A binder for this site on the peptidyl-tRNA hydrolase of Staphylothermus marinus had to fit a chemically uneven surface. Small alanines and valines lay beside bulky aromatic rings and charged lysines, mostly on helices, and a 72-residue minibinder had to accommodate them together.

Target sequence: MLRNTEYKQVIIVRTDIKMSKGKLAVQVAHAAVSAAFEAYKKKREWFLEWWATGQKKIVVKGGSERDLLKYAEMAKKKDLPVAIIRDAGLTELPPNTLTAVGIGPGPSRKIDEITGDLKLL

Starting binder: NNNLSPKEQDEQDKIDIAVLERALAIVMAGHKKGEDKDAARARVRKLVKENGADEELLMMLAEMMMAAIAGQ

In silico complex, binder last:
């Protein structure tokens, strides 16, 4: 039974570039949705429990592109749902700028092994 | 769906992710222009049906996106 397991998503945002609050919110939302898609396809039970229990999301500061790619790779190695968001639509940034990584939904303890020391946004 | 072979599931996943990205673009562009939520929903549903994507999943995710950006 999964009732004793807490589920969440963590969205890791790029922090070495400037984004307006509205644009950052859109990038976070995109990462959450795309990671949720991966969970639905590959970790359906995790998705359904997370969906039913409030869709908990945590947004954290990630640093550079290299840092975000490192966290994404760590998530893949732990068999966690992951989405990497690159956005060519930001006018103040180069095309295909990496802006966010979504991890989960998945077991909170598993995700904390990757992101537990990162500061909240 | 449940009756798809592994190869057919892989093809369906490719359709679904491609259509999802298009659906999210519709939602984001409509939000930027102040489009009515019901109009955006109708446009997304039409796109999903016309391309044979998983309607239940993609509408859930599009609604999630709409809700997440509504305050922005």

All structures were predicted, and the binding verdicts were computed from their interfaces rather than measured. Each variant was made from, and compared with, the best design so far, called the working design.

## L61Q in helix 3

For variant L61Q, predicted target affinity was far lower than for the starting design. Leucine had rested against target V33 and F37, whereas the glutamine variant could not be placed reliably. A polar amide was probably costly to bury among these nonpolar groups.

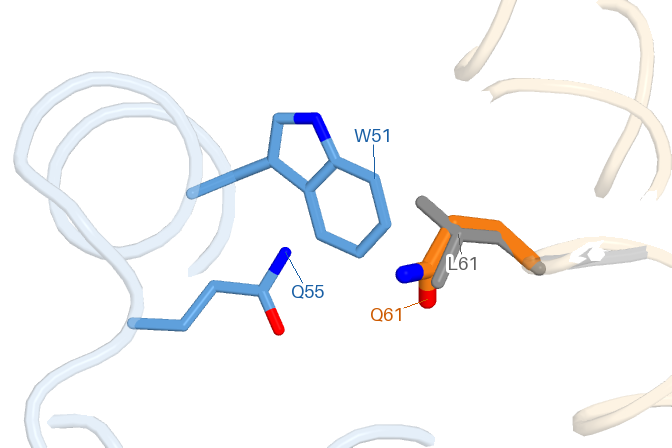
L61Q near target W51 and Q55, with the old binder overlaid on the new pose (old side chain gray, new orange, target residues blue). These views use one predicted model apiece and draw its polar contacts as dashes; only those that persist from model to model count as bonds in the text.

## I69L in helix 3

The I69L variant was predicted to bind about as strongly as the working design and was not retained. Either isomer covered target V26, preserving the hydrophobic contact, although binder L61 lost touch with target V33.

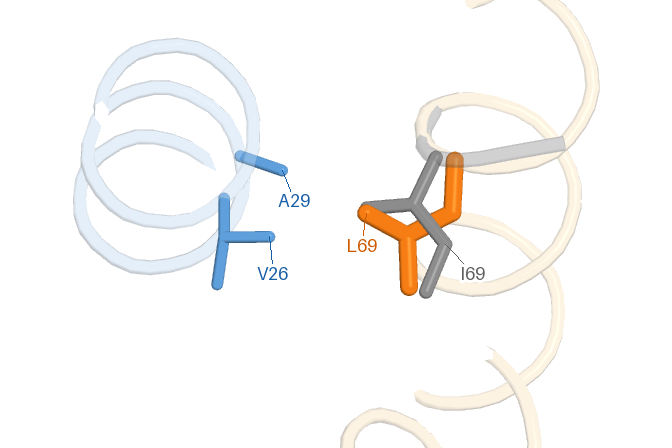
I69L beside target V26 and A29.

## D54V in a loop

With D54V, predicted binding deteriorated sharply. Aspartate had only grazed target Y40, yet valine left the binder without a dependable pose. So marginal a contact did not explain the loss; aspartate may have supported the loop leading into helix 3.

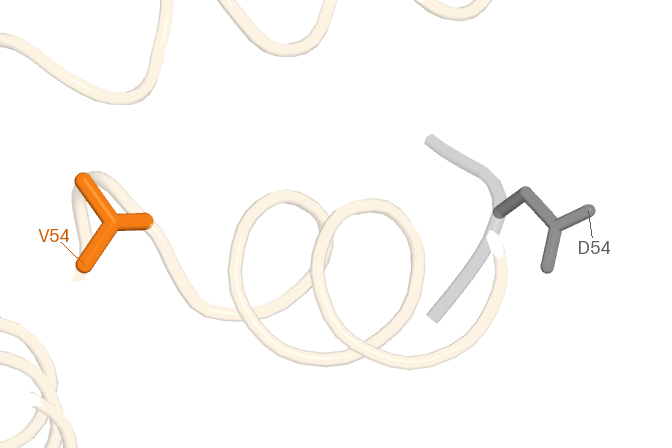
D54V, with the old binder overlaid on the new pose and no target residue near enough to draw.

## A68I in helix 3

Once A68I was introduced, the design became a tighter binder in prediction. Alanine had scarcely reached target A29, while isoleucine lay against both A29 and K57. Binder M64 also gained target K57, though binder M65 lost target H30. The added hydrocarbon probably filled spare room beside the lysine's nonpolar stem. This variant became the working design.

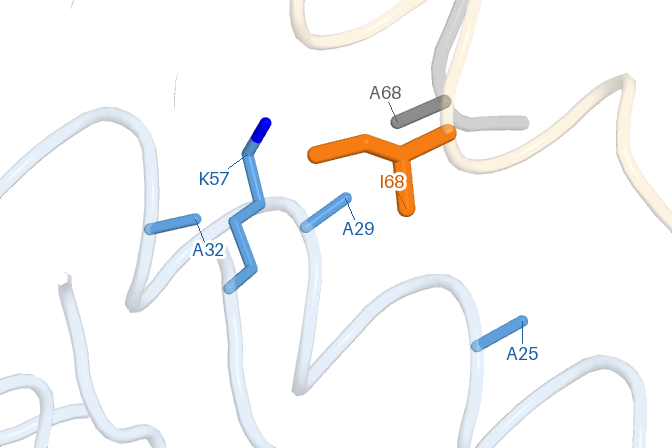
A68I among target A25, A29, A32 and K57.

## D16Y in helix 1

For D16Y, the computed binding verdict was strongly unfavorable. Tyrosine preserved aspartate's contact with target F37 but gave up its salt bridge to target K41. The hydrogen bond from binder E21 to target H30 also disappeared. A neutral ring apparently could not substitute for the charge pair.

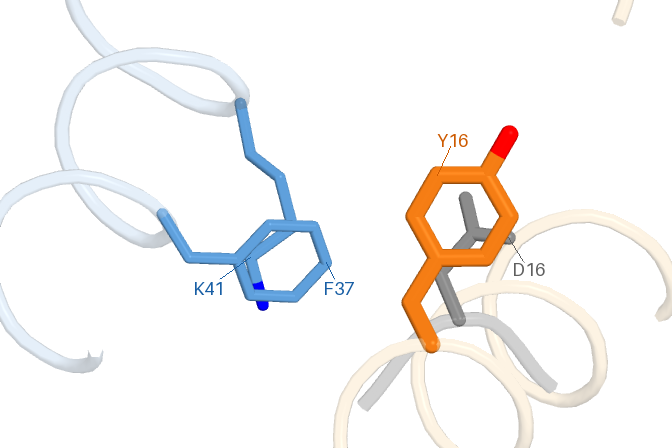
D16Y beside target F37 and K41.

## I69P in helix 3

Variant I69P had far lower predicted affinity than the working design. Isoleucine's contact with target V26 vanished without a stable replacement, and binder M64 and I68 both lost target K57. Proline, which lacks a backbone amide hydrogen, probably distorted the end of the helix.

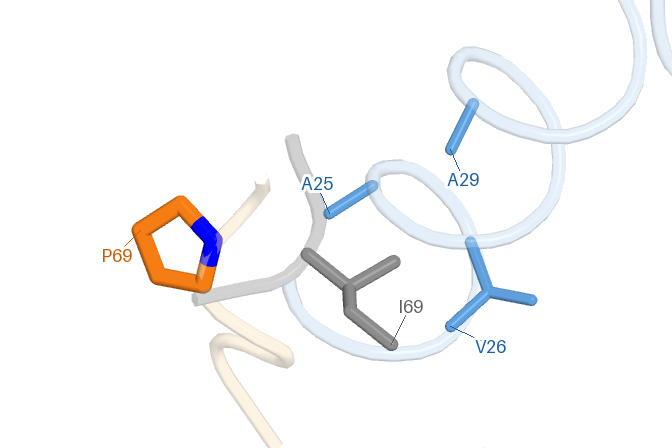
I69P with target A25, V26 and A29.

## M65V in helix 3

The M65V variant was predicted to bind less strongly than the working design. Methionine had met target A29; valine met V33 instead, and binder D13 and D16 lost their salt bridges to target K41. A short side chain branched next to the backbone may have fitted this helical position poorly.

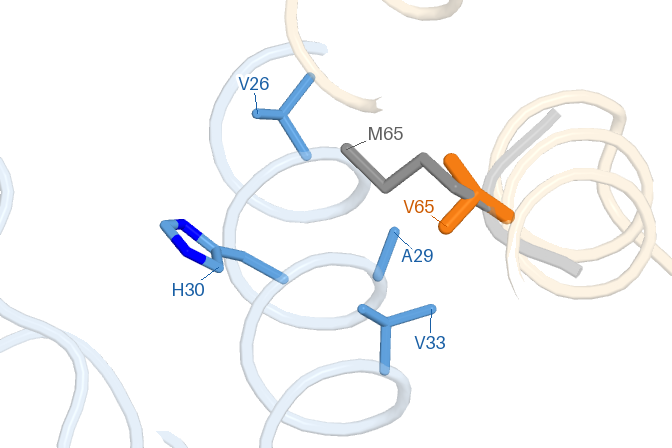
M65V with target V26, A29, H30 and V33.

## D54S in a loop

With D54S, modelled binding deteriorated. The faint contact with target Y40 lapsed, as did both salt bridges to target K41. Serine cost less than valine had, consistent with a structural role: aspartate and serine can cap the start of a helix, and valine cannot.

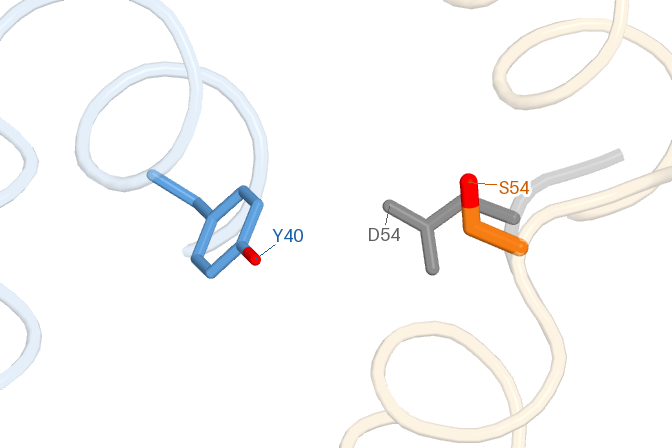
D54S near target Y40.

## L61I in helix 3

Once L61I was introduced, the design became a far weaker binder in prediction. Leucine's packing against target V33 and F37 gave way to an uncertain pose. Since the isomers share size and hydrophobicity, the position of the branch was the likely difficulty.

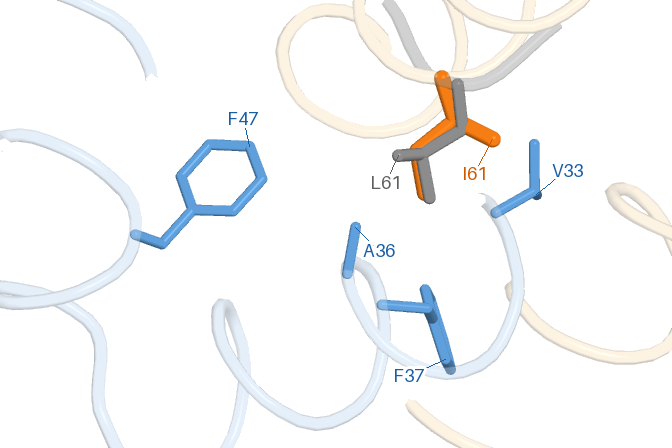
L61I with target V33, A36, F37 and F47.

## L24G in helix 1

The predicted verdict on L24G was strongly unfavorable. Leucine had covered target V33, but glycine made no lasting contact, and binder L20 lost target F37. Removing the side chain probably left a gap and loosened the helix.

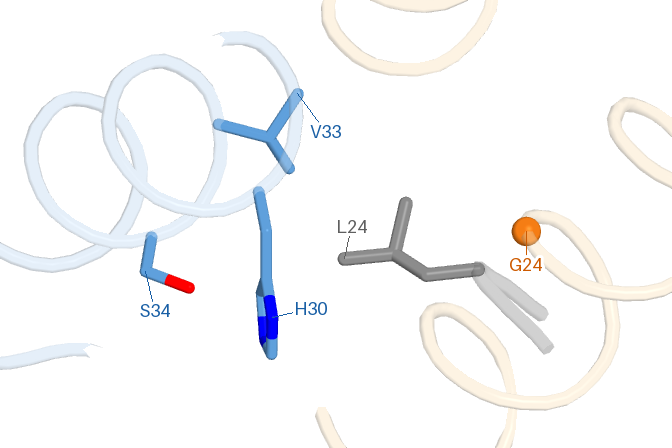
L24G opposite target H30, V33 and S34.

## L61M in helix 3

Variant L61M had lower computed affinity than the working design. Methionine kept leucine's contacts with target V33 and F37 and added A36 and F47, while binder L20 lost target V33. Wider reach apparently did not make up for leucine's shape, perhaps because a flexible chain costs more to immobilize.

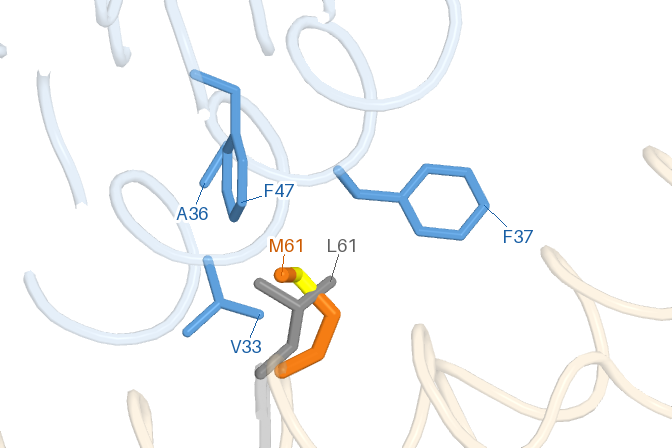
L61M among target V33, A36, F37 and F47.

## D13Q in helix 1

The D13Q variant was expected to bind far less strongly than the working design. Aspartate had formed a salt bridge with target K41, whereas neutral glutamine merely brushed target F37. Together with D16Y, this suggested that the lysine was best met by both carboxylates.

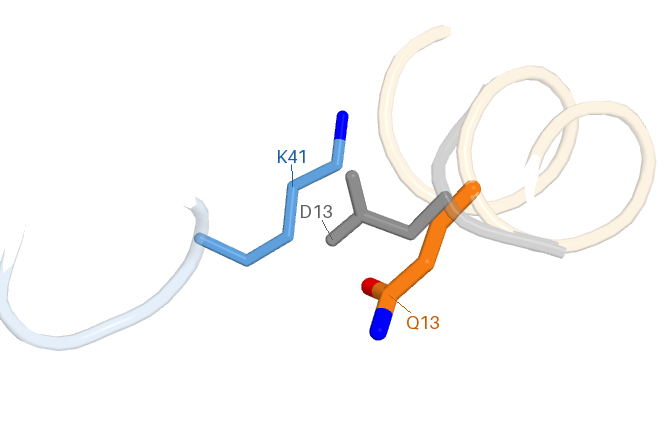
D13Q near target K41.

## L24M in helix 1

With L24M, predicted binding improved slightly. Methionine maintained leucine's contact with target V33 and extended to target H30, which lost its hydrogen bond to binder E21. Packing against the histidine ring may have narrowly outweighed that loss. L24M joined A68I in the working design.

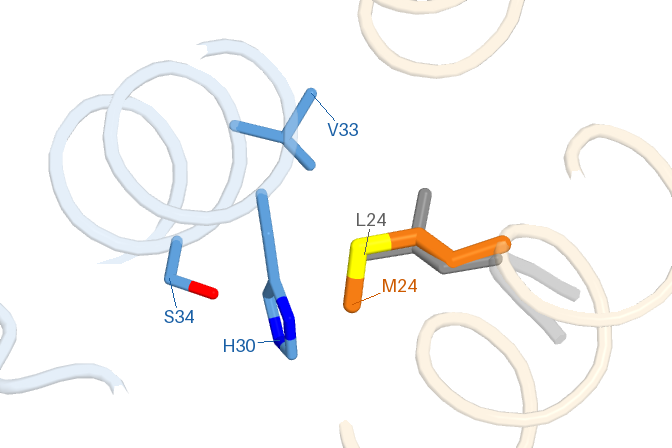
L24M beside target H30, V33 and S34.

## M65F in helix 3

Introducing M65F made the modelled binder neither appreciably tighter nor weaker. Phenylalanine kept target A29 and V33 and added H30, and binder E21 regained its hydrogen bond, but both salt bridges to target K41 were lost. Gains and losses may have cancelled, and methionine stayed.

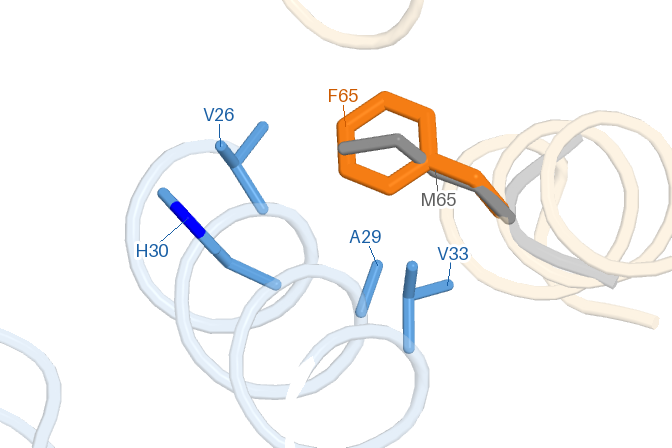
M65F with target V26, A29, H30 and V33.

## M24W in helix 1

For M24W, the computed binding verdict was unfavorable. Tryptophan retained target H30 and reached V26 and A29, but abandoned V33. Binder M65 and I69 both lost target A29, suggesting that the large ring displaced useful packing by helix 3.

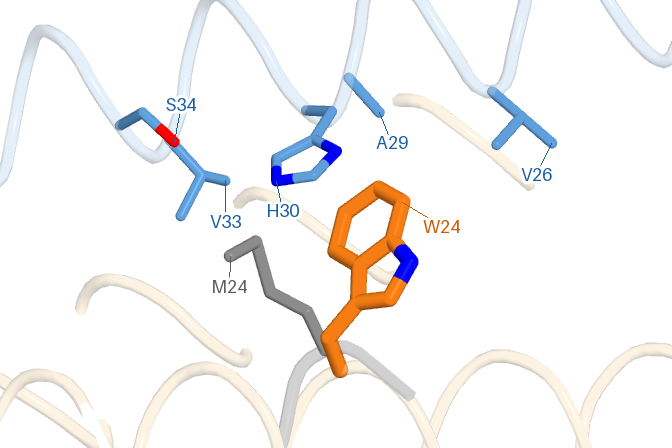
M24W among target V26, A29, H30, V33 and S34.

## E21Q in helix 1

Variant E21Q had slightly lower predicted affinity than the working design. Both glutamate and glutamine only skirted target H30, so local contacts offered no explanation. Elsewhere, binder M65 lost target A29 and V33, and binder I69 lost A29, possibly reflecting a small shift in pose.

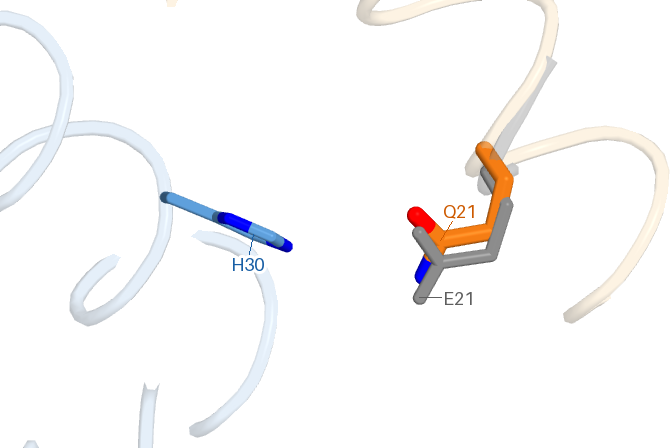
E21Q near target H30.

## I69L alongside A68I/L24M

In this background, the I69L variant was predicted to bind slightly more strongly than the working design, and it was carried forward. Both isomers touched target V26 and A29, leaving the gain unexplained by contacts. Leucine's greater preference for helices may have helped, although the same mutation had earlier been neutral.

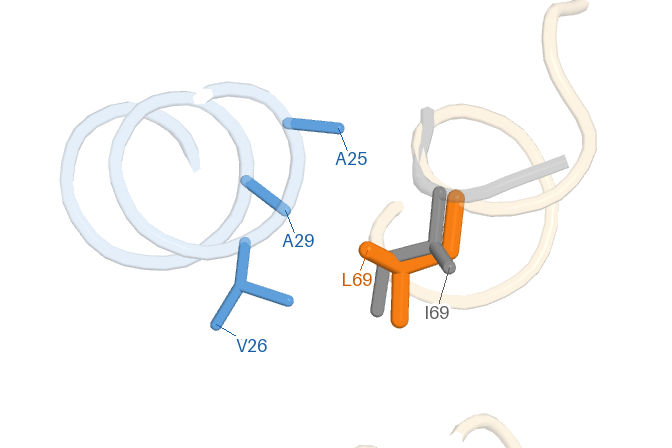
I69L with target A25, V26 and A29.

## M64Y in helix 3

With M64Y, predicted binding held roughly steady. Tyrosine kept methionine's contacts with target A32, W50 and W51, lost V33 and K57, and formed a hydrogen bond to target Q9. The polar gain seemed only to offset the lost packing, and the mutation was not adopted.

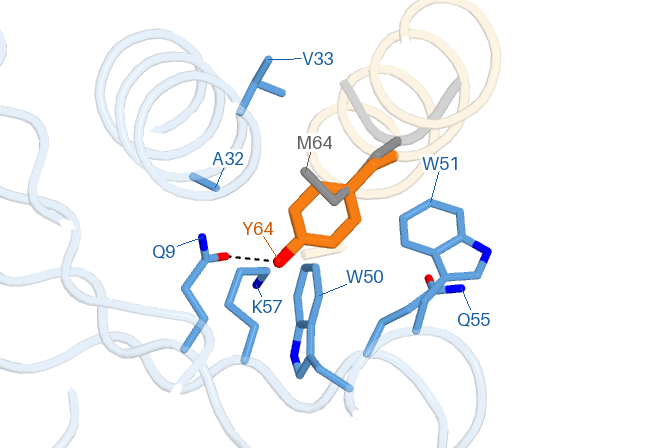
M64Y among target Q9, A32, V33, W50, W51, Q55 and K57.

## What the site favored

The best design overall was L24M/A68I/I69L, which had a confidently modelled interface and far better predicted binding than the start.

Final binder: NNNLSPKEQDEQDKIDIAVLERAMAIVMAGHKKGEDKDAARARVRKLVKENGADEELLMMLAEMMMAILAGQ

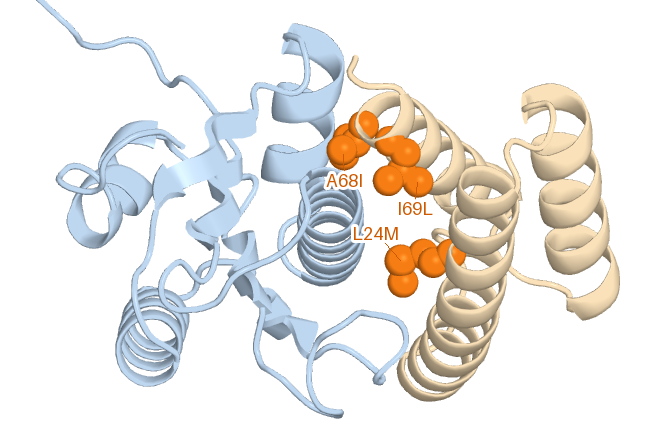
The final complex, with the target pale blue, the binder pale orange and the side chains changed by L24M/A68I/I69L as orange spheres.

The predictions favored a hydrophobic face built from helices 1 and 3, flanked by binder D13 and D16 paired with target K41. Binder I17, L20, L57 and L61 gathered around target F37, while binder M60 and M64 covered the target's aromatic F47, W50 and W51. Shape mattered especially at binder position 61, where leucine outperformed every replacement tried.

Along the target helix from V26 to V33, the preferred binder residues were methionine at 24, isoleucine rather than alanine at 68 and, narrowly, leucine at 69. Tyrosine at 64 and phenylalanine at 65 were tolerated without benefit. The predictions argued against replacing the binder's aspartates at 13, 16 or 54, placing glycine or tryptophan at 24, shortening 65 to valine, or putting proline at 69. They favored nonpolar side chains that filled the available space while leaving neighboring packing and the salt bridges intact.